Designing a nanobody against Azospirillum LptE

The target was the LPS assembly lipoprotein LptE from Azospirillum: MYGNLGANSIGTAELQQVEIGGIKDRYGQKLRNLLIDRFYADGRPAAPRYRLETVLTASEQKLSLQKDATATRAQLVVNAPYQLIDAATGAILFQANARSYISYNVLEQQYGALVTVENAYDRAILEISNEITTRVAAQLGRKL

The starting nanobody, numbered sequentially like the target, was: EVQLVESGGGLVQAGGSLRLSCVASGIDVEKSTLAWYRQPPGNERDWVATITENLPWYADSVKGRFTVSRDNAKNTLYLQMNSLEPEDTATYYCWDNDNKIWGQGTLVTVSS

Here is the predicted structure of the unmutated complex.
Amino acid sequence: MYGNLGANSIGTAELQQVEIGGIKDRYGQKLRNLLIDRFYADGRPAAPRYRLETVLTASEQKLSLQKDATATRAQLVVNAPYQLIDAATGAILFQANARSYISYNVLEQQYGALVTVENAYDRAILEISNEITTRVAAQLGRKL
Amino acid sequence: EVQLVESGGGLVQAGGSLRLSCVASGIDVEKSTLAWYRQPPGNERDWVATITENLPWYADSVKGRFTVSRDNAKNTLYLQMNSLEPEDTATYYCWDNDNKIWGQGTLVTVSS
Repeated sequence: MYGNLGANSIGTAELQQVEIGGIKDRYGQKLRNLLIDRFYADGRPAAPRYRLETVLTASEQKLSLQKDATATRAQLVVNAPYQLIDAATGAILFQANARSYISYNVLEQQYGALVTVENAYDRAILEISNEITTRVAAQLGRKL
Repeated sequence: EVQLVESGGGLVQAGGSLRLSCVASGIDVEKSTLAWYRQPPGNERDWVATITENLPWYADSVKGRFTVSRDNAKNTLYLQMNSLEPEDTATYYCWDNDNKIWGQGTLVTVSS
């Protein structure tokens, strides 16, 4: 079969033309760094033709309360709406929401819960970065 | 202490409009990342819209029908809902993403 998947190659090259906007807060900065790593994996950023603007919002919800001293479960729900914007005109080329749900155990003692929540955020942000990168690459590849 | 108080919910016929308000205290709405969520009966709370630094973002299901905005003088976040459909029936919540605080919710019922 074809050894060169042109759409993937074209989408990867087009990612270098995307300026990745700042994302508020510590986990937003982590998300932005992952996006930079993925968008610029094949080289330095080109002069940007596009901007990617993303907002990271998250909520934590308890899923169960056990009557003994065992751990409870919680769910992290992360939403990252994003817009791909034409840098010259300011027009929104497309808009979507990347979403991740991560369930985790909450230890009865709160210091263990802090570490577990941080791990849940890291997993959610990784999933979200993959989703955004894949979708933006696909959108930019289709313009051909 | 941060507080968010929603109002403006009610019963409206399909195709109608409502404007929801979220009055904030303890934060500066102008500099905050704020959002609207909704919880349809028997379902999970879903993201509707977010505003930060005057940039609005919308879920696909409401894009073109809903508008999020704010009045900095009144420290109030708004959700203008037009062309309402029965599927928009839900309790609507204001969310302060910076402080992780929910409002109490306001019920919107859209009848056919």

All structures and binding effects here were predicted by a model, and experiments might show otherwise.

Mutant 1. Changing Lys100 to Val in the binder's CDR3 was predicted to be very harmful. The lysine had only grazed target Ala58 and Tyr121, yet with valine the nanobody could not be placed reliably. Such light contacts did not explain so large a loss.

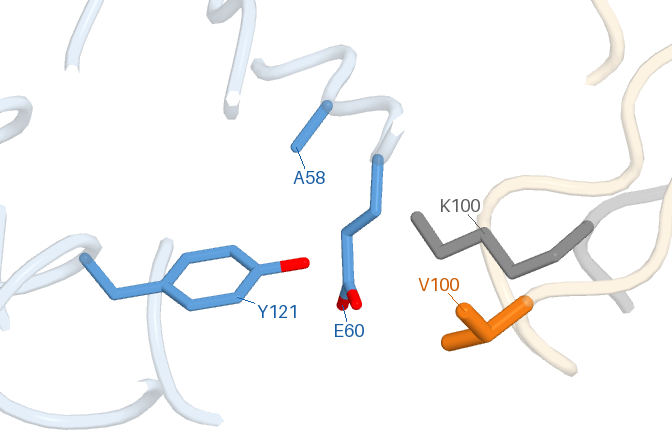
Lys100 to Val, with the old side chain gray, the new one orange, and target Ala58, Glu60 and Tyr121 blue. Only one of the repeated predictions is pictured each time, with dashes for its possible hydrogen bonds; the text counts only contacts that most of the models share.

Mutant 2. With Leu55 to Tyr in CDR2, predicted affinity rose, and this mutant became the parent sequence. Neither side chain held a steady contact, but binder Tyr37 now packed against target Ser59, and binder Thr50 against target Thr57, so the benefit may have been indirect.

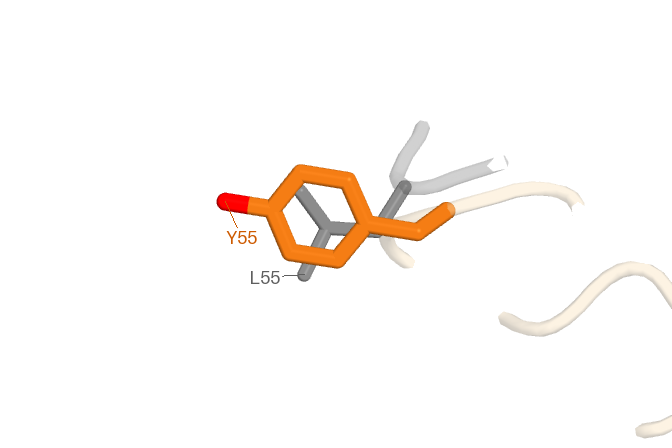
Leu55 to Tyr, with no target residue near enough to draw.

Mutant 3. Trp57 to Phe in CDR2 was predicted to strengthen binding and was carried forward. Phenylalanine kept tryptophan's contacts with target Val55, Pro81, Tyr82 and Gln83 and added Glu53. Binder Tyr55 reached target Glu53 and Ile85, although the previous mutant's new contacts and a hydrogen bond to target Ala58 disappeared. The smaller ring perhaps let the loop settle better against the target's strands.

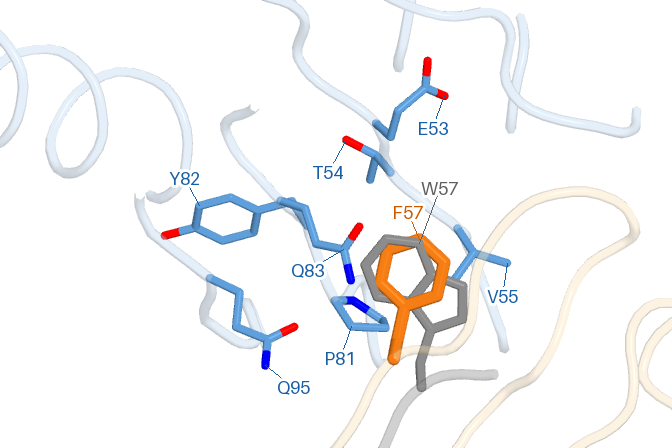
Trp57 to Phe, beside target Glu53, Val55, Pro81, Tyr82 and Gln83.

Mutant 4. Phe57 to Leu came out far behind the parent sequence in the prediction. Leucine still met target Val55, Pro81 and Gln83 and reached Gln95, but lost Glu53 and Tyr82. A branched side chain apparently could not replace a flat ring on this surface.

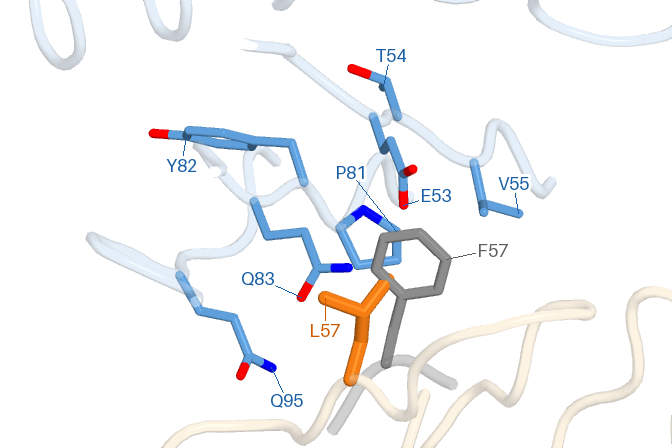
Phe57 to Leu, beside target Glu53, Val55, Pro81, Tyr82 and Gln95.

Mutant 5. Ser32 to Ala in CDR1, with Asp98 to Gln and Lys100 to Val in CDR3, made predicted affinity fall sharply. None of the new residues engaged the target steadily, and the aspartate's salt bridge to target Lys24 vanished. The valine, already damaging alone, probably contributed.

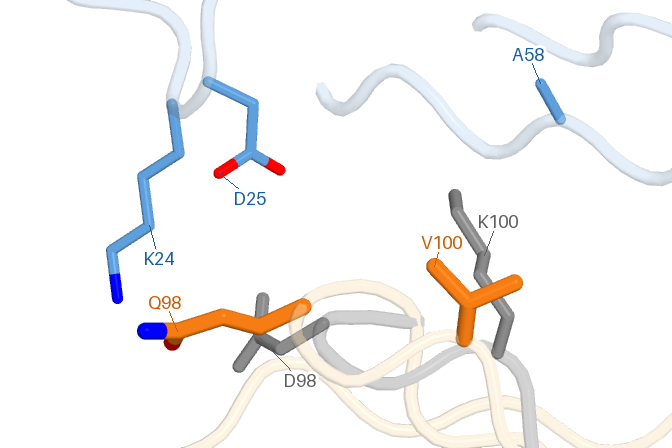
Asp98 to Gln and Lys100 to Val, with target Lys24, Asp25 and Ala58.

Mutant 6. Phe57 to Ala was predicted to weaken binding. Of the target patch that the ring had covered, alanine reached only Pro81, presumably because a methyl group was too small to span it.

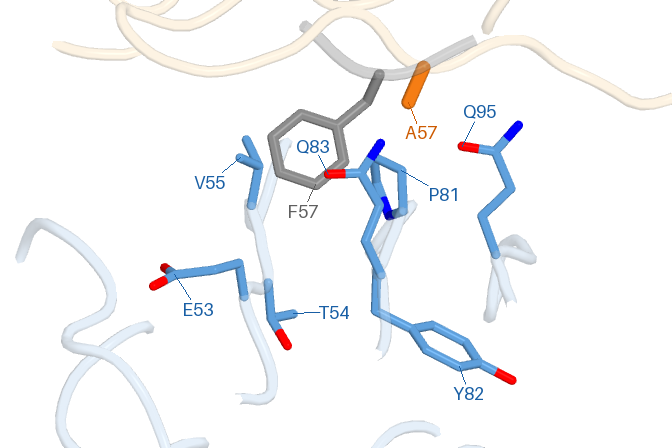
Phe57 to Ala, near target Val55, Pro81, Tyr82 and Gln83.

Mutant 7. With Asp98 to Asn, the modelled interface deteriorated. The neutral amide removed a like-charge pairing with target Asp25, but reduced the salt bridge with target Lys24 to a glancing contact. The attraction seemed to matter more than the repulsion.

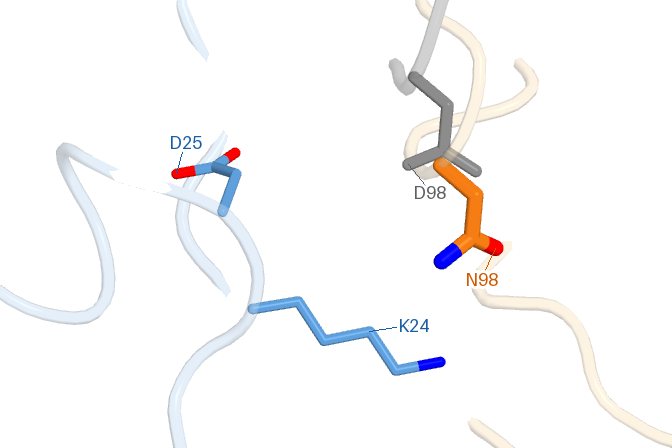
Asp98 to Asn, with target Lys24 and Asp25.

Mutant 8. Pro56 to Thr in CDR2 was predicted to be helpful and entered the parent sequence. Both residues hydrogen-bonded to target Gln83 through their backbone, but neighbouring binder Tyr55 gained a hydrogen bond to target Glu53. Removing proline's constraint may have let the tyrosine align better.

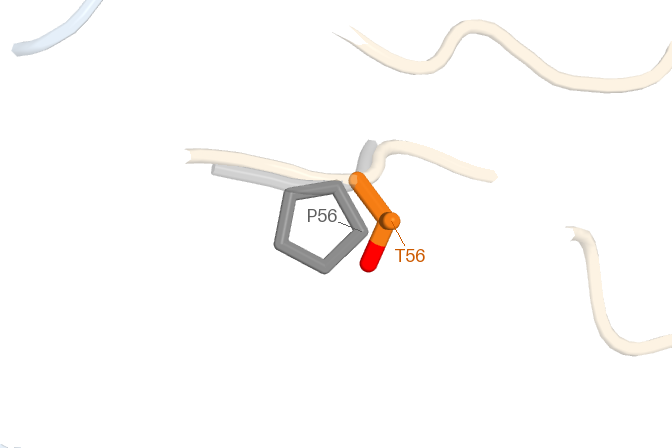
Pro56 to Thr, with no target residue within drawing distance.

Mutant 9. Asn97 to Val in CDR3 came out behind in the prediction. Valine still rested against target Thr57, but could not make asparagine's hydrogen bonds to the backbone of target Leu56 and Ala58. That strand appeared to need a polar partner.

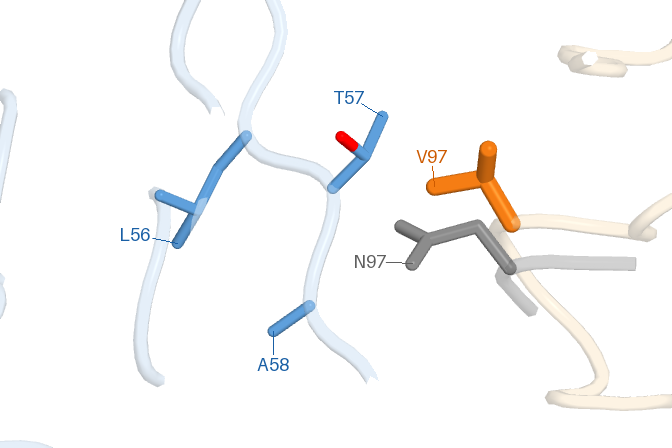
Asn97 to Val, alongside target Leu56, Thr57 and Ala58.

Mutant 10. Together, Tyr55 to Asp, Asn97 to Ala and Asp98 to Ala were predicted to weaken binding greatly. No dependable binding arrangement emerged. The old side chains had bonded to target Glu53, the Leu56 and Ala58 backbone, and Lys24, respectively, and the damage could not be assigned to any one loss.

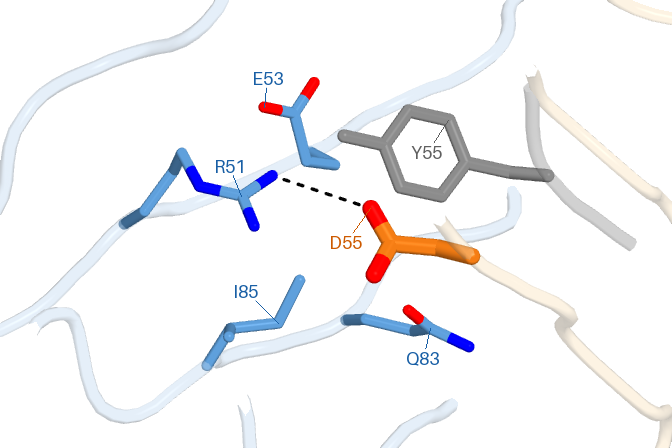
Tyr55 to Asp, with target Arg51, Glu53, Gln83 and Ile85.

Mutant 11. On changing Lys100 to Met, predicted affinity fell. In this parent sequence, lysine hydrogen-bonded to the backbone of target Ala58, whereas methionine found no lasting contact. Their similar lengths suggested that the charged amino group mattered.

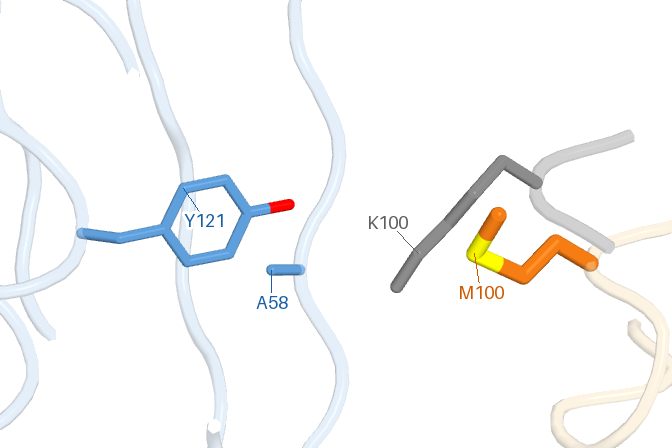
Lys100 to Met, with target Ala58 and Tyr121.

Mutant 12. Tyr55 to Lys was predicted to be harmful. Lysine still lay against target Glu53, but lost the hydrogen bond to it and the packing against target Ile85. Its charge also sat near target Arg51, possibly compounding those losses.

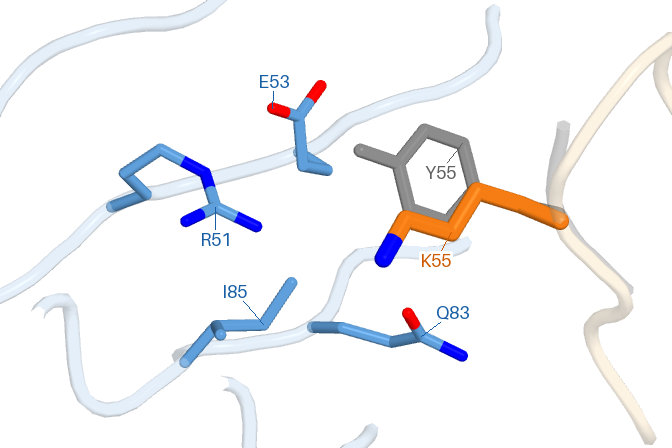
Tyr55 to Lys, near target Arg51, Glu53 and Ile85.

Mutant 13. With Phe57 to Met, the modelled interface deteriorated severely. Methionine touched the same target residues, Val55, Pro81, Tyr82 and Gln83, but binder Thr56 lost its backbone hydrogen bond to target Gln83. The rigid ring may have helped position the loop, though the contacts did not clearly explain a larger penalty than alanine's.

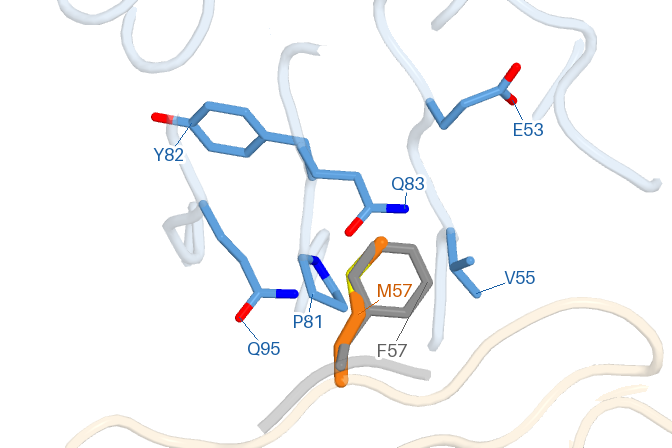
Phe57 to Met, beside target Val55, Pro81, Tyr82 and Gln83.

Mutant 14. Tyr55 to Arg was predicted to be harmless but offered no gain, so the parent sequence kept tyrosine. Arginine preserved packing against target Glu53 and Ile85 and hydrogen-bonded to Gln83 instead of Glu53. Positive charge alone therefore seemed an unlikely explanation for lysine's result.

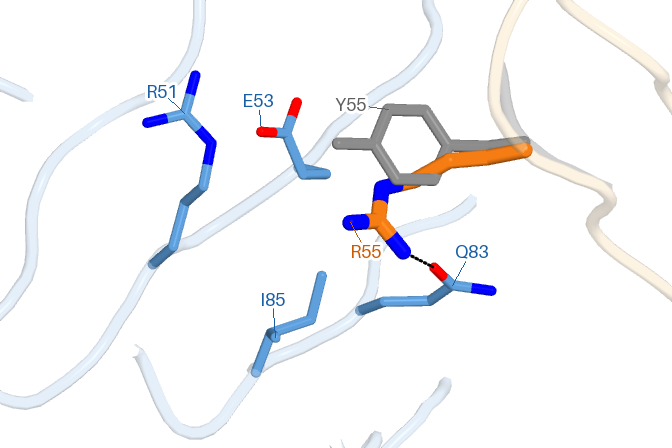
Tyr55 to Arg, with target Arg51, Glu53, Gln83 and Ile85.

Mutant 15. The CDR2 combination of Tyr55 to Trp, Phe57 to Pro and Tyr58 to Asn came out behind in the prediction. Tryptophan took over much of phenylalanine's patch, while proline touched only target Pro81. Hydrogen bonds to target Thr57, Gln83 and Gln95 were lost, and the new packing apparently did not compensate.

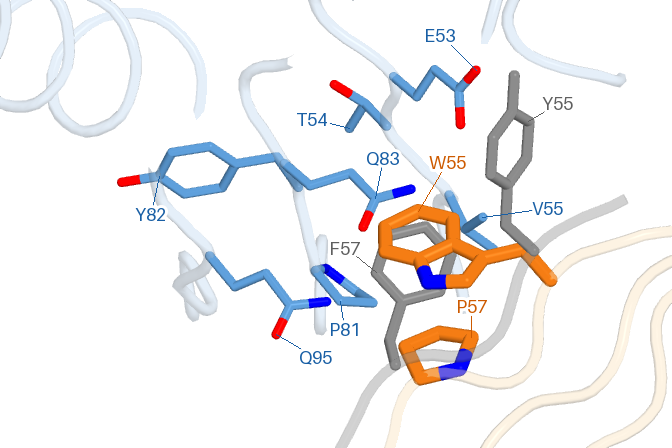
Tyr55 to Trp and Phe57 to Pro, with target Thr54, Val55, Pro81, Tyr82 and Gln83.

Mutant 16. With Lys31 to Thr and Ser32 to Glu in CDR1, plus Thr52 to Ala in CDR2, the modelled interface improved, and all three were kept. Binder position 31 retained its backbone bond to target Lys24, position 52 still packed against target Val55, and position 32 lost its faint contact with target Lys24. Framework residues Tyr37 and Lys63 gained hydrogen bonds to target Asn79 and the Gln95 backbone, respectively. No single change could be credited.

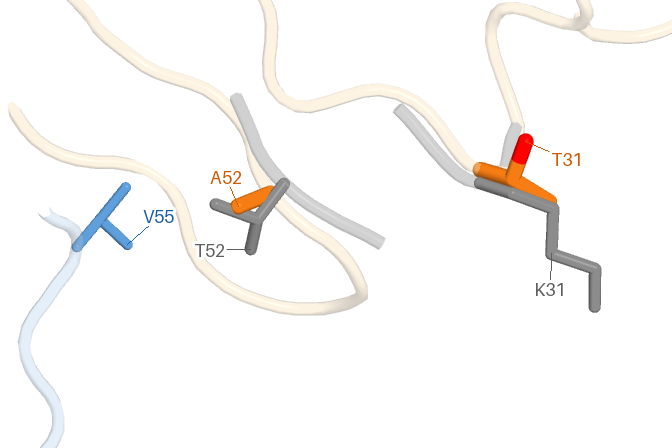
Lys31 to Thr and Thr52 to Ala, with target Val55.

Mutant 17. Thr50 to Ser, Tyr55 to Arg and Phe57 to Asn, all in CDR2, were together predicted to be very harmful. Position 50 remained at the fringe of contact, and arginine formed a salt bridge with target Glu53 but approached target Arg51. Asparagine bonded to target Gln83 yet packed only against Pro81. Losing the ring was a plausible cause, given the single changes at 57.

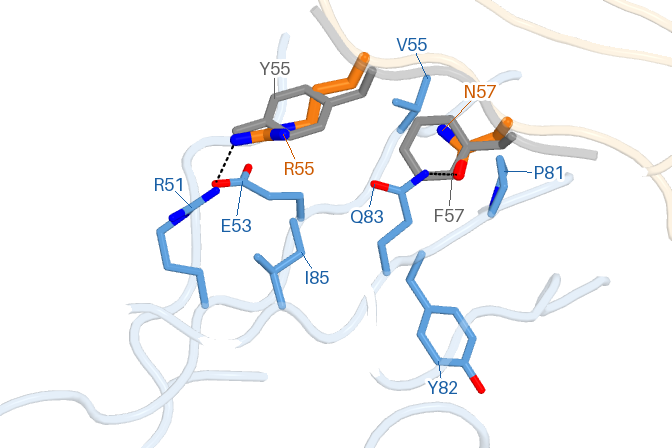
Phe57 to Asn and Tyr55 to Arg, with target Arg51, Glu53, Pro81 and Gln83.

Mutant 18. Tyr55 to Pro lowered predicted affinity. Tyrosine had packed against and hydrogen-bonded to target Glu53, while proline merely brushed target Val55 and Gln83, probably lacking the reach and polar tip needed here.

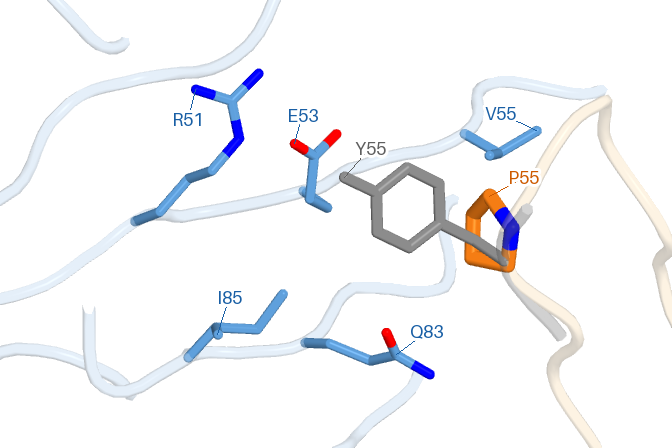
Tyr55 to Pro, near target Glu53, Val55 and Gln83.

Mutant 16 was the best design, far ahead of the start in the prediction and with a confidently modelled interface. It carried Lys31 to Thr, Ser32 to Glu, Thr52 to Ala, Leu55 to Tyr, Pro56 to Thr and Trp57 to Phe.

Its sequence was: EVQLVESGGGLVQAGGSLRLSCVASGIDVETETLAWYRQPPGNERDWVATIAENYTFYADSVKGRFTVSRDNAKNTLYLQMNSLEPEDTATYYCWDNDNKIWGQGTLVTVSS

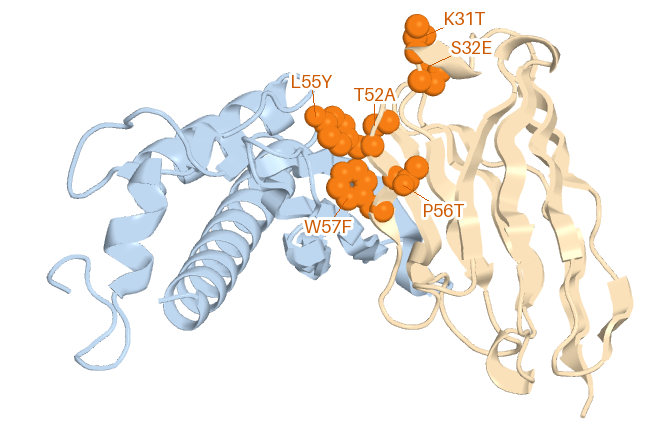
The final complex, with the target pale blue, the binder pale orange and side chains differing from the start as orange spheres.

Against this target, the predictions favored aromatic packing on the strands, supported by polar contacts. In CDR2, they favored phenylalanine at 57, lying over target Val55, Pro81, Tyr82 and Gln83, and threonine over proline at 56. Position 55 suited a large side chain that both packed and hydrogen-bonded near target Glu53, either tyrosine or arginine. In CDR3, they favored Asn97 and Lys100 for bonding to the target backbone, and acidic Asp98 opposite target Lys24. Binder Tyr37, Trp47 and Trp95 also lined the interface but were never varied.

The predictions argued against non-aromatic residues at 57, even hydrophobic ones, against lysine or proline at 55, against neutralizing 98, and against trading the polar groups at 97 or 100 for nonpolar ones.